# An antibody Fv against an NlpC/P60 domain

An arginine on a target loop stood out in this site, held in the starting model by two acidic side chains of the antibody's light chain. The target was an NlpC/P60 domain-containing protein from Pseudomonadota.

Target sequence: MGWNKFAAAAYARHNARASSHGICATYVRMAIRAGGIELPITHFAKDYGPVLIHAGFRPLKPGETPQTGDIVVIQPRPGGNPAGHIALFDGSTWYSDFRQRDMWGGPGYRQAKPSHVIYRMP

Starting Fv: VH: QVQLVQSGAEVKKPGASVKVSCKASGYTFTDHEINWVRQAPGQGLEWMGWIDNGTGRKDYAQKVQGRVTMTADTSTSTAYMDLRSLRSDDTAVYYCAREGPQLRISGLAVWGQGTTVTVSS VL: DIVMTQTPLSLSVTPGQPASISCKSSQSLLDFDGEYALYWYLQKPGQPPQLLIYEGSNRASGVPDRFSGSGSGTDFTLKISRVEAEDVGIYYCMQDFDITSTFGQGTKVEIK

Computed backbone of the complex, before any changes:
């Protein structure tokens, strides 16, 4: 019944596509469902912070580093896609609807490093 | 002004190791990544790997996986690339590079001068 | 790893004439932001590479407007509308999408 971070991470890894298709929030929500938690749908990835908190995730504390099952929500960069971004960490790699090089997902976010919060289910 | 200054040329024998340094200045070192790129004589550019200077996260090209270690010393703003078990085909110019200093310009816009590493018996 | 294939590998151009270089990737380079993780570099003789085009089509600071990048998905093109003597060197495409980056083989541009 509880949270299974390894099931969520395995789902994310197995279902990630070769490239972005603009459906990062759907993919991460489905990975979280595979881990045992059903989230309501939002229009934009950037809006998942309050949804995650309501579901029992908490923001990481200062000094904590990402672990398997953690979720990052990144606000839009200036001039970029207004949806923001969301990804799930498997212990080594961040996944959205695709396998990401780093937490930022792409070179524009990597350069800009917009505000973001990482969430963890206790 | 953003600059990357590399250590001097090295001559090594097969089986030895080399450690190339890349000293950064003009920016907050821990906010950026360093990429390592090499070029054998008469050949194209080959990406070797990268390191996030703030987190220590790194990834290496498959060809050099297991033989390379990339590190960052935040107290001296210096990145290092250590290549072990050298072979003659590791003879190359080794570059460090980072993303451009202007916001919105991704891509490797700032390059070190290069470090020639020669591996010969 | 994503394979980057450049054609041609060598190009000899009369000054003032156009040049075109193709770069094909083994998978799409489209990121979630709608930009391509595709870059063009020029390496002049004896120098480090210099960035020309970032994110598929954007000129880096100081790059003349005779250079243009285009393409989508897996097919990318660098065009030089009028080649000048200072454009001599080797042009590389690079992907920055995957966990590992890769360069194309390079295209040497010479003046006839």
């Amino acid at each position: 019944m509880g949270w299974n971070k390894f099931a969520a991470a395995a789902y994310a890894r197995h279902n990630a596509r070769a490239s972005s298709h603009g459906i990062c929030a759907t993919y991460v929500r489905m990975a979280i469902r595979a881990g045992g938690i059903e989230l309501p749908i939002t229009h934009f990835a950037k809006d998942y912070g309050p949804v995650l908190i309501h579901a029992g995730f908490r923001p990481l504390k200062p000094g904590e580093t990402p672990q398997t099952g953690d979720i990052v929500v990144i606000q839009p960069r200036p001039g970029g896609n207004p949806a923001g971004h969301i990804a799930l960490f498997d212990g080594s790699t961040w996944y959205s609807d695709f396998r990401q090089r780093d937490m930022w997902g792409g070179p524009g976010y990597r350069q800009a490093k917009p505000s973001h919060v990482i969430y963890r289910m206790p | 002004q953003v600059q990357l200054v590399q250590s001097g040329a090295e001559v090594k024998k097969p089986g030895a190791s080399v450690k190339v340094s890349c000293k950064a200045s003009g920016y907050t070192f821990t906010d950026h990544e360093i990429n390592w790129v090499r070029q054998a004589p008469g050949q194209g550019l080959e990406w070797m790997g990268w390191i996030d200077n703030g987190t220590g996260r790194k990834d290496y090209a498959q060809k050099v996986q297991g033989r390379v270690t990339m590190t960052a010393d935040t107290s001296t703003s210096t990145a290092y690339m250590d290549l072990r078990s050298l072979r003659s085909d590791d003879t190359a110019v080794y570059y460090c590079a980072r993303e451009g200093p202007q916001l919105r310009i991704s891509g490797l816009a700032v390059w070190g001068q290069g470090t020639t590493v020669t591996v010969s018996s | 790893d994503i394979v980057m294939t450049q054609t041609p590998l060598s190009l000899s151009v009369t000054p003032g004439q156009p040049a075109s270089i193709s770069c094909k990737s083994s998978q799409s380079l489209l990121d979630f932001d709608g930009e391509y993780a595709l870059y063009w570099y020029l390496q002049k003789p004896g120098q480090p590479p210099q960035l020309l085009i970032y994110e598929g089509s954007n000129r880096a600071s100081g790059v003349p407007d005779r250079f243009s990048g285009s393409g989508s998905g897996t097919d990318f093109t660098l065009k030089i509308s009028r080649v000048e003597a200072e454009d001599v060197g080797i042009y590389y495409c690079m992907q920055d999408f995957d966990i590992t980056s890769t360069f194309g083989q390079g295209t040497k541009v010479e003046i006839k």

All structures and effects on binding were computed, not measured, each outcome reflecting a structure prediction model's assessment of the interface. H: and L: mark the antibody's heavy and light chains, each numbered sequentially, and target residues have no prefix. Each round was compared with the baseline, the best design so far.

## Heavy-chain side chains facing the arginines

In round 1, H:p.Arg104Phe ranked lower. In CDR-H3, H:Arg104 had only grazed Arg77, Pro78, Gly79 and Gln111. The variant could not be placed reliably, and such faint contacts did not explain the decline.

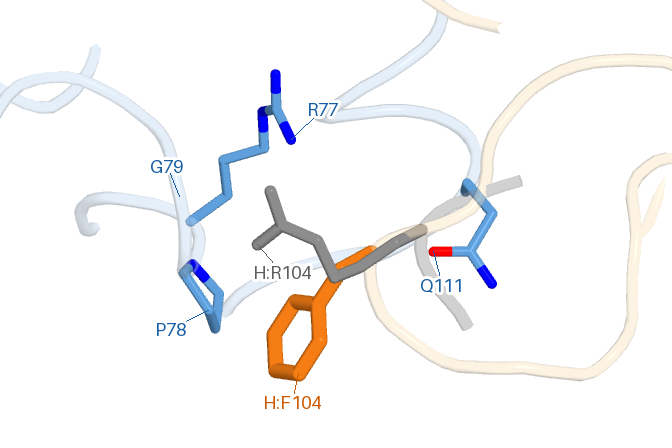
H:p.Arg104Phe near Arg77, Pro78, Gly79 and Gln111, with the old side chain gray, the new one orange and target residues blue. Each close-up shows one of several predicted models, with close polar atoms joined by dashes; only those that persist from model to model count as bonds in the text.

Round 2, H:p.Glu33Arg, was disfavored by the calculation. The CDR-H1 glutamate had rested against Arg110, close to the like charge of Asp102. Its replacement had no dependable geometry, but repulsion from Arg110 may have outweighed any attraction to Asp102.

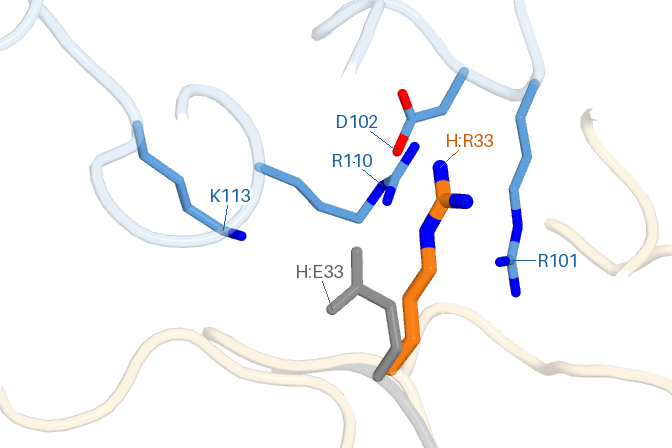
H:p.Glu33Arg laid onto the earlier design's pose, beside Arg101, Asp102, Arg110 and Lys113.

## CDR-L1 and the aromatic patch

Predicted binding was weaker with L:p.Asp33Gly/L:p.Phe97Leu in round 3. L:Asp33 had formed a salt bridge with Arg77 and leaned on Tyr109, while L:Phe97 in CDR-L3 lay against Ser19 and Phe98. The new arrangement was uncertain, and losing either the charge or the ring could have been responsible.

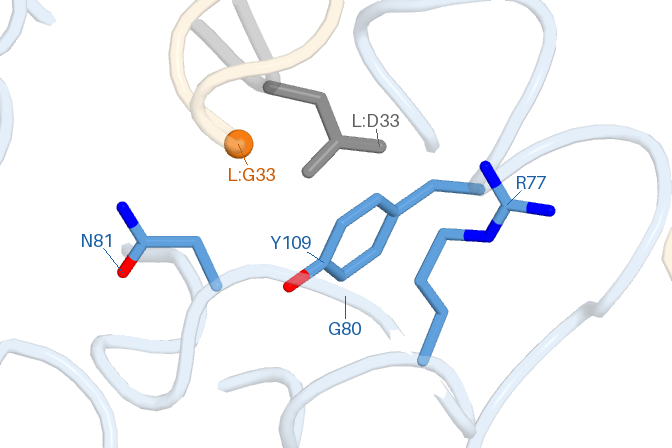
L:p.Asp33Gly with Arg77, Gly80, Asn81 and Tyr109.

Round 4, H:p.Glu99His/L:p.Phe32Tyr, ranked far lower. H:Glu99 in CDR-H3 had touched Gln111, and L:Phe32 had nestled among His85, Phe98, Gly105 and Tyr109. Burying a hydroxyl there might be costly, but no reliable structure emerged and the two effects could not be separated.

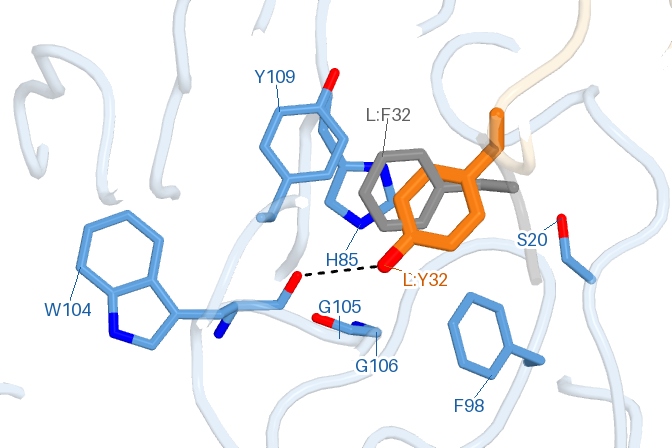
L:p.Phe32Tyr among His85, Phe98, Trp104, Gly105 and Tyr109.

The single swap of round 5, L:p.Phe32Asn, was predicted to be harmful. The phenylalanine's backbone had hydrogen-bonded to Ser20 and Asn81, which asparagine could also do in principle. Although its placement was unresolved, a small polar amide probably could not replace the ring against the aromatic patch.

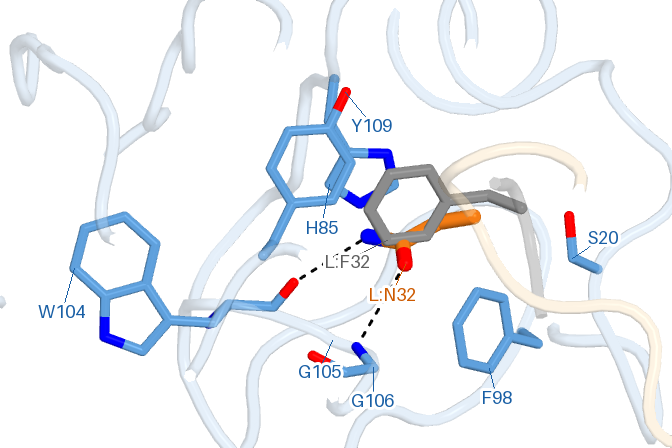
L:p.Phe32Asn with Ser20, His85, Phe98 and Tyr109.

With L:p.Asp33Glu in round 6, predicted affinity was far lower. Glutamate kept the charge that had paired with Arg77 but added a methylene, and the complex was no longer modelled confidently. Side-chain length apparently mattered beside Arg77 and Tyr109. The starting design remained the baseline.

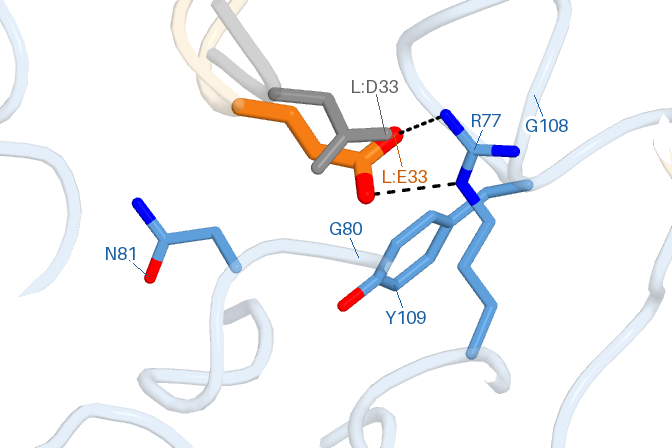
L:p.Asp33Glu beside Arg77, Asn81 and Tyr109.

## CDR-H3 and the target helix

Round 7 combined H:p.Arg104Phe/L:p.Glu35Val, ranked higher and became the baseline. H:Phe104 lay against Pro78 and Ala112 and made a backbone hydrogen bond to Gln111. In CDR-L1, L:Glu35 had brushed Arg77, and valine brushed both Arg77 and Gly79. Elsewhere, H:Glu33 traded contact with Arg110 for a salt bridge to Arg101, and L:Asp33 gained a backbone bond with Asn81. L:Ala37 left Pro107, and L:Asp98 lost its bridge to Arg99. Since the phenylalanine alone had ranked lower, valine appeared to make the difference in this pairing, though its slight contacts did not show how.

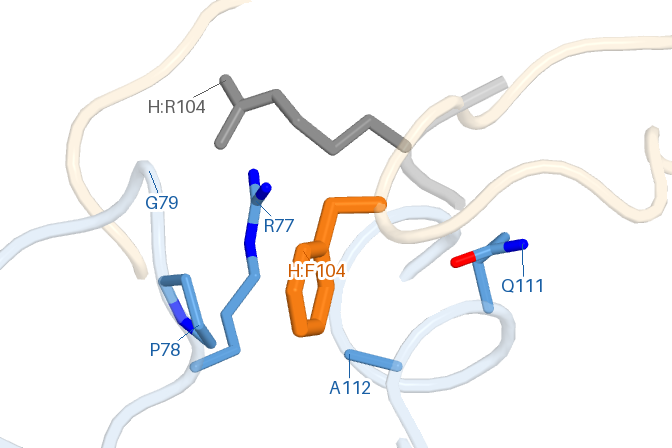
H:p.Arg104Phe with Arg77, Pro78, Gly79, Gln111 and Ala112.

In round 8, H:p.Glu99Tyr gave stronger predicted binding and was carried forward. Glutamate had touched Gln111 and paired with Lys113. Tyrosine spread across Pro107, Arg110 and Gln111 and hydrogen-bonded to Arg110, so broader coverage of the helix plausibly explained the gain. H:Glu33 returned to Arg110 and switched its salt bridge from Arg101 to Lys113, which also bonded to the H:Asp31 backbone. H:Phe104 lost its Pro78 contact and its bond to Gln111.

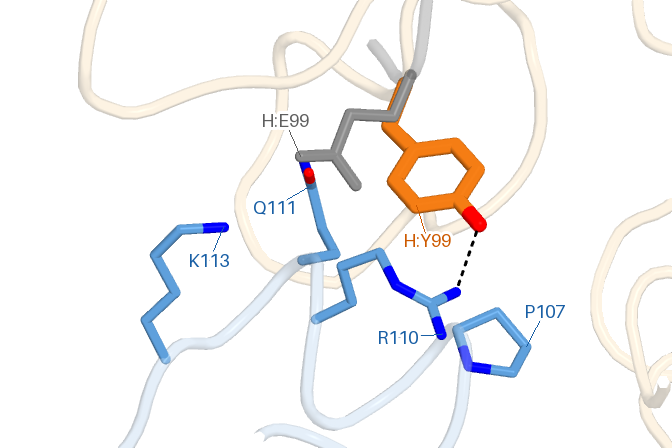
H:p.Glu99Tyr with Pro107, Arg110, Gln111 and Lys113.

## The flanks of the helix

Round 9, H:p.Trp50Glu/L:p.Asp33Gln, was strongly disfavored by the calculation. H:Trp50 in CDR-H2 had covered Arg101 and Asp102, while L:Asp33 had engaged Arg77, Gly80, Asn81 and Tyr109. No trustworthy pose resulted. Exchanging a broad ring for an acid near Asp102, or neutralizing a partner of Arg77, could each have contributed.

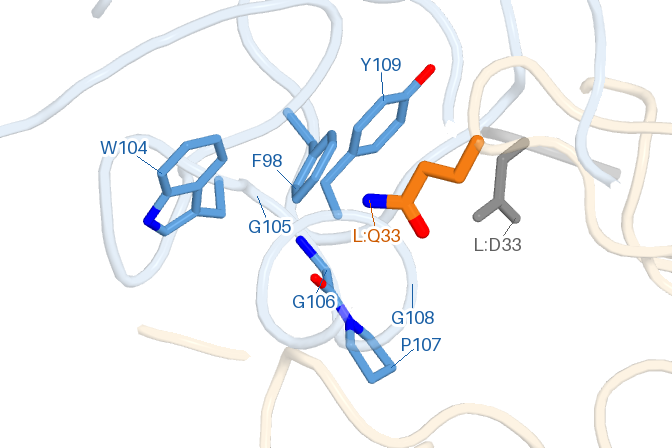
L:p.Asp33Gln with Phe98, Trp104, Pro107 and Tyr109.

Predicted affinity was much lower after L:p.Glu55Met in round 10. This CDR-L2 glutamate had supplied the other salt bridge to Arg77, which neutral methionine could not form. The variant's placement was uncertain, but the result suggested that Arg77 needed both acids.

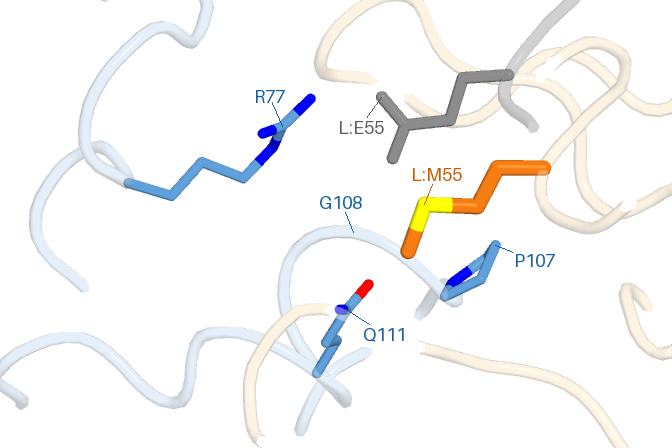
L:p.Glu55Met near Arg77, Pro107, Gly108 and Gln111.

In round 11, L:p.Leu30Ile/L:p.Phe32Tyr ranked lower. L:Leu30 in CDR-L1 had made no consistent contact, and isoleucine merely skimmed Ser20. L:Tyr32 kept the ring's contacts with the aromatic patch and added a hydrogen bond to the Trp104 backbone. That bond may not have repaid the cost of stripping water from the hydroxyl, or isoleucine may have disturbed the loop.

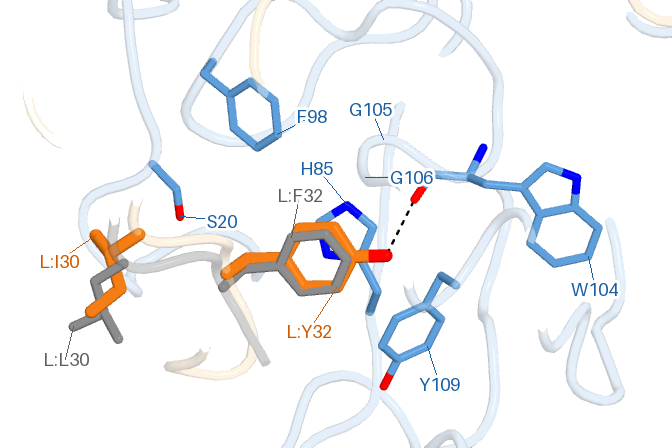
L:p.Leu30Ile/L:p.Phe32Tyr with Ser20, His85, Phe98, Trp104 and Tyr109.

Round 12 introduced H:p.Glu33Tyr/L:p.Ala37Gly, which was predicted to be harmful. H:Tyr33 still touched Arg110 and replaced the like-charge approach to Asp102 with a hydrogen bond, but gave up the Lys113 salt bridge. Glycine removed the CDR-L1 alanine's contact with Pro107, present again in this baseline, and H:Trp50 parted from Asp102. Any of these losses might have outweighed the new bond.

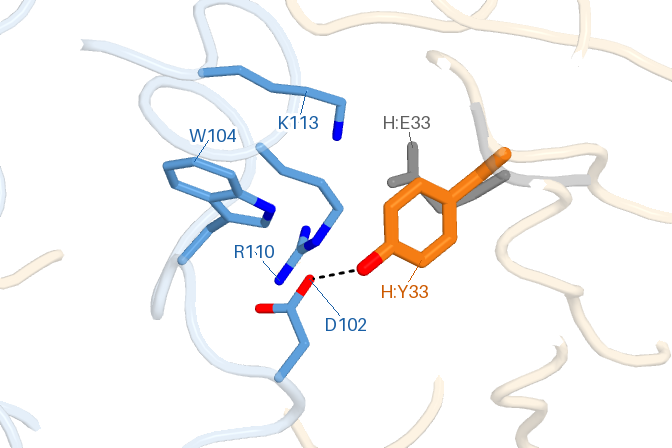
H:p.Glu33Tyr beside Asp102, Trp104, Arg110 and Lys113.

## The CDR3 loops

The calculation favored H:p.Gln102Asp/H:p.Phe104Thr in round 13, and both swaps entered the baseline. H:Asp102 kept the glutamine's backbone bond to Gln111, while neither H:Phe104 nor its replacement touched the target consistently. H:Gly100 gained a backbone bond to Gln111 and L:Tyr39 met Pro107, although H:Asp31 lost its bond to Lys113. The benefit may have come indirectly through loop shape, and could not be assigned to either swap.

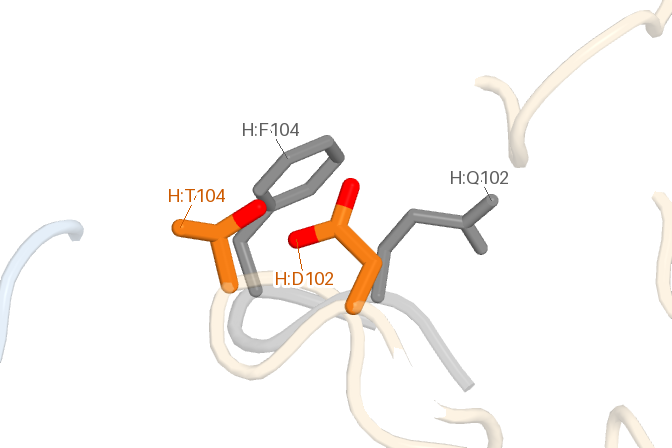
H:p.Gln102Asp/H:p.Phe104Thr, with no target residue close enough to be drawn.

Round 14, H:p.Tyr99Ala/H:p.Ser106Asp, made predicted binding weaker. Alanine surrendered the tyrosine's hold on the helix and scarcely reached Gln111. H:Asp106 kept the serine's Pro107 contact, extended to Gly108 and Gln111, and bonded to the Gly108 backbone. L:Asp33 also reached Gly80, while L:Tyr39 left Pro107. Given round 8, the missing ring was a likely contributor.

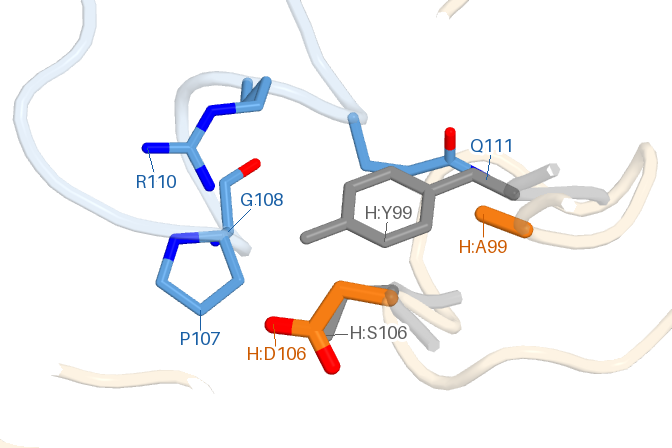
H:p.Tyr99Ala/H:p.Ser106Asp with Pro107, Gly108, Arg110 and Gln111.

In round 15, H:p.Ser106Asn/L:p.Ser101Asp ranked far lower. H:Asn106 added Gly108 and Gln111 to the serine's Pro107 contact, and L:Asp101 turned a hydrogen bond with Arg101 into a salt bridge. H:Asp31 regained its bond to Lys113. However, H:Glu33 disengaged from Asp102, Arg110 and Lys113, and H:Asp52 approached the like-charged Asp102. That rearrangement may have cost more than the new contacts returned.

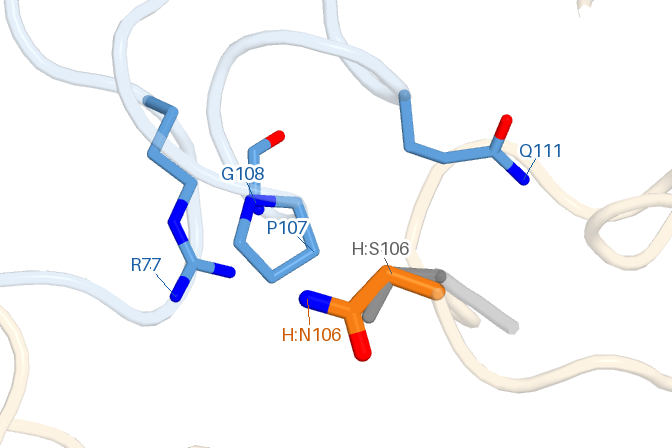
H:p.Ser106Asn near Arg77, Pro107, Gly108 and Gln111.

Round 16, L:p.Phe97His, was predicted to be harmless, ranking about level, and was not retained. Phenylalanine had rested on Ser19, which histidine only grazed, while L:Asp33 gained contact with Gly80. Close packing against Ser19 therefore seemed to matter little.

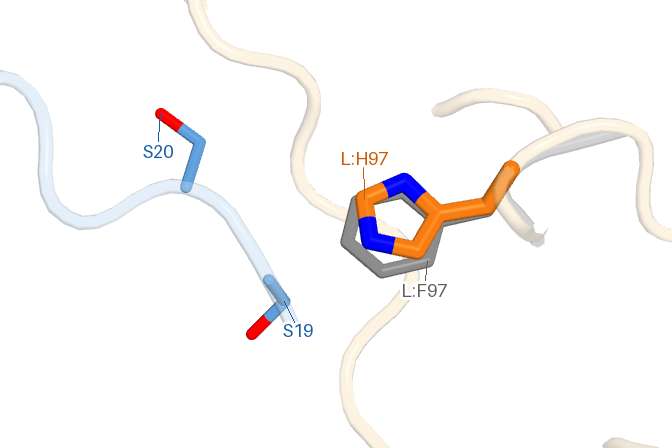
L:p.Phe97His beside Ser19 and Ser20.

## The whole interface

The best design was that of round 13. It ranked far higher than the start, had a confidently predicted interface, and carried the net swaps H:p.Glu99Tyr/H:p.Gln102Asp/H:p.Arg104Thr/L:p.Glu35Val.

Final Fv: VH: QVQLVQSGAEVKKPGASVKVSCKASGYTFTDHEINWVRQAPGQGLEWMGWIDNGTGRKDYAQKVQGRVTMTADTSTSTAYMDLRSLRSDDTAVYYCARYGPDLTISGLAVWGQGTTVTVSS VL: DIVMTQTPLSLSVTPGQPASISCKSSQSLLDFDGVYALYWYLQKPGQPPQLLIYEGSNRASGVPDRFSGSGSGTDFTLKISRVEAEDVGIYYCMQDFDITSTFGQGTKVEIK

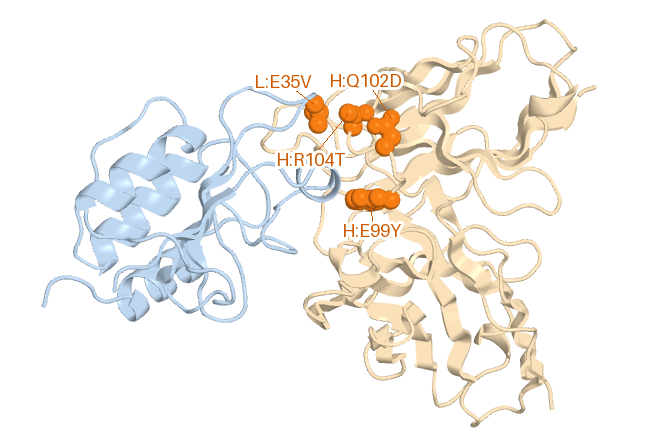
The final complex, with the target pale blue, the binder pale orange and side chains that differ from the start as orange spheres.

The predictions favored two acids around Arg77, the short L:Asp33 and L:Glu55, together with a nonpolar ring, L:Phe32, against the aromatic patch. Along the helix they favored H:Tyr99, a ring that could also hydrogen-bond to Arg110, accompanied by CDR-H3 backbone bonds to Gln111. The best model also kept H:Glu33 paired with Lys113, and H:Trp50, L:Asp96 and L:Ser101 around Arg101, although those three were never varied alone.

The calculations disfavored lengthening L:Asp33, neutralizing L:Glu55, making L:Phe32 small and polar, and reversing the charge of H:Glu33. Both variants containing L:Tyr32 also ranked lower. Extra hydrogen bonds or salt bridges did not ensure higher predicted affinity, particularly when established contacts were lost alongside them.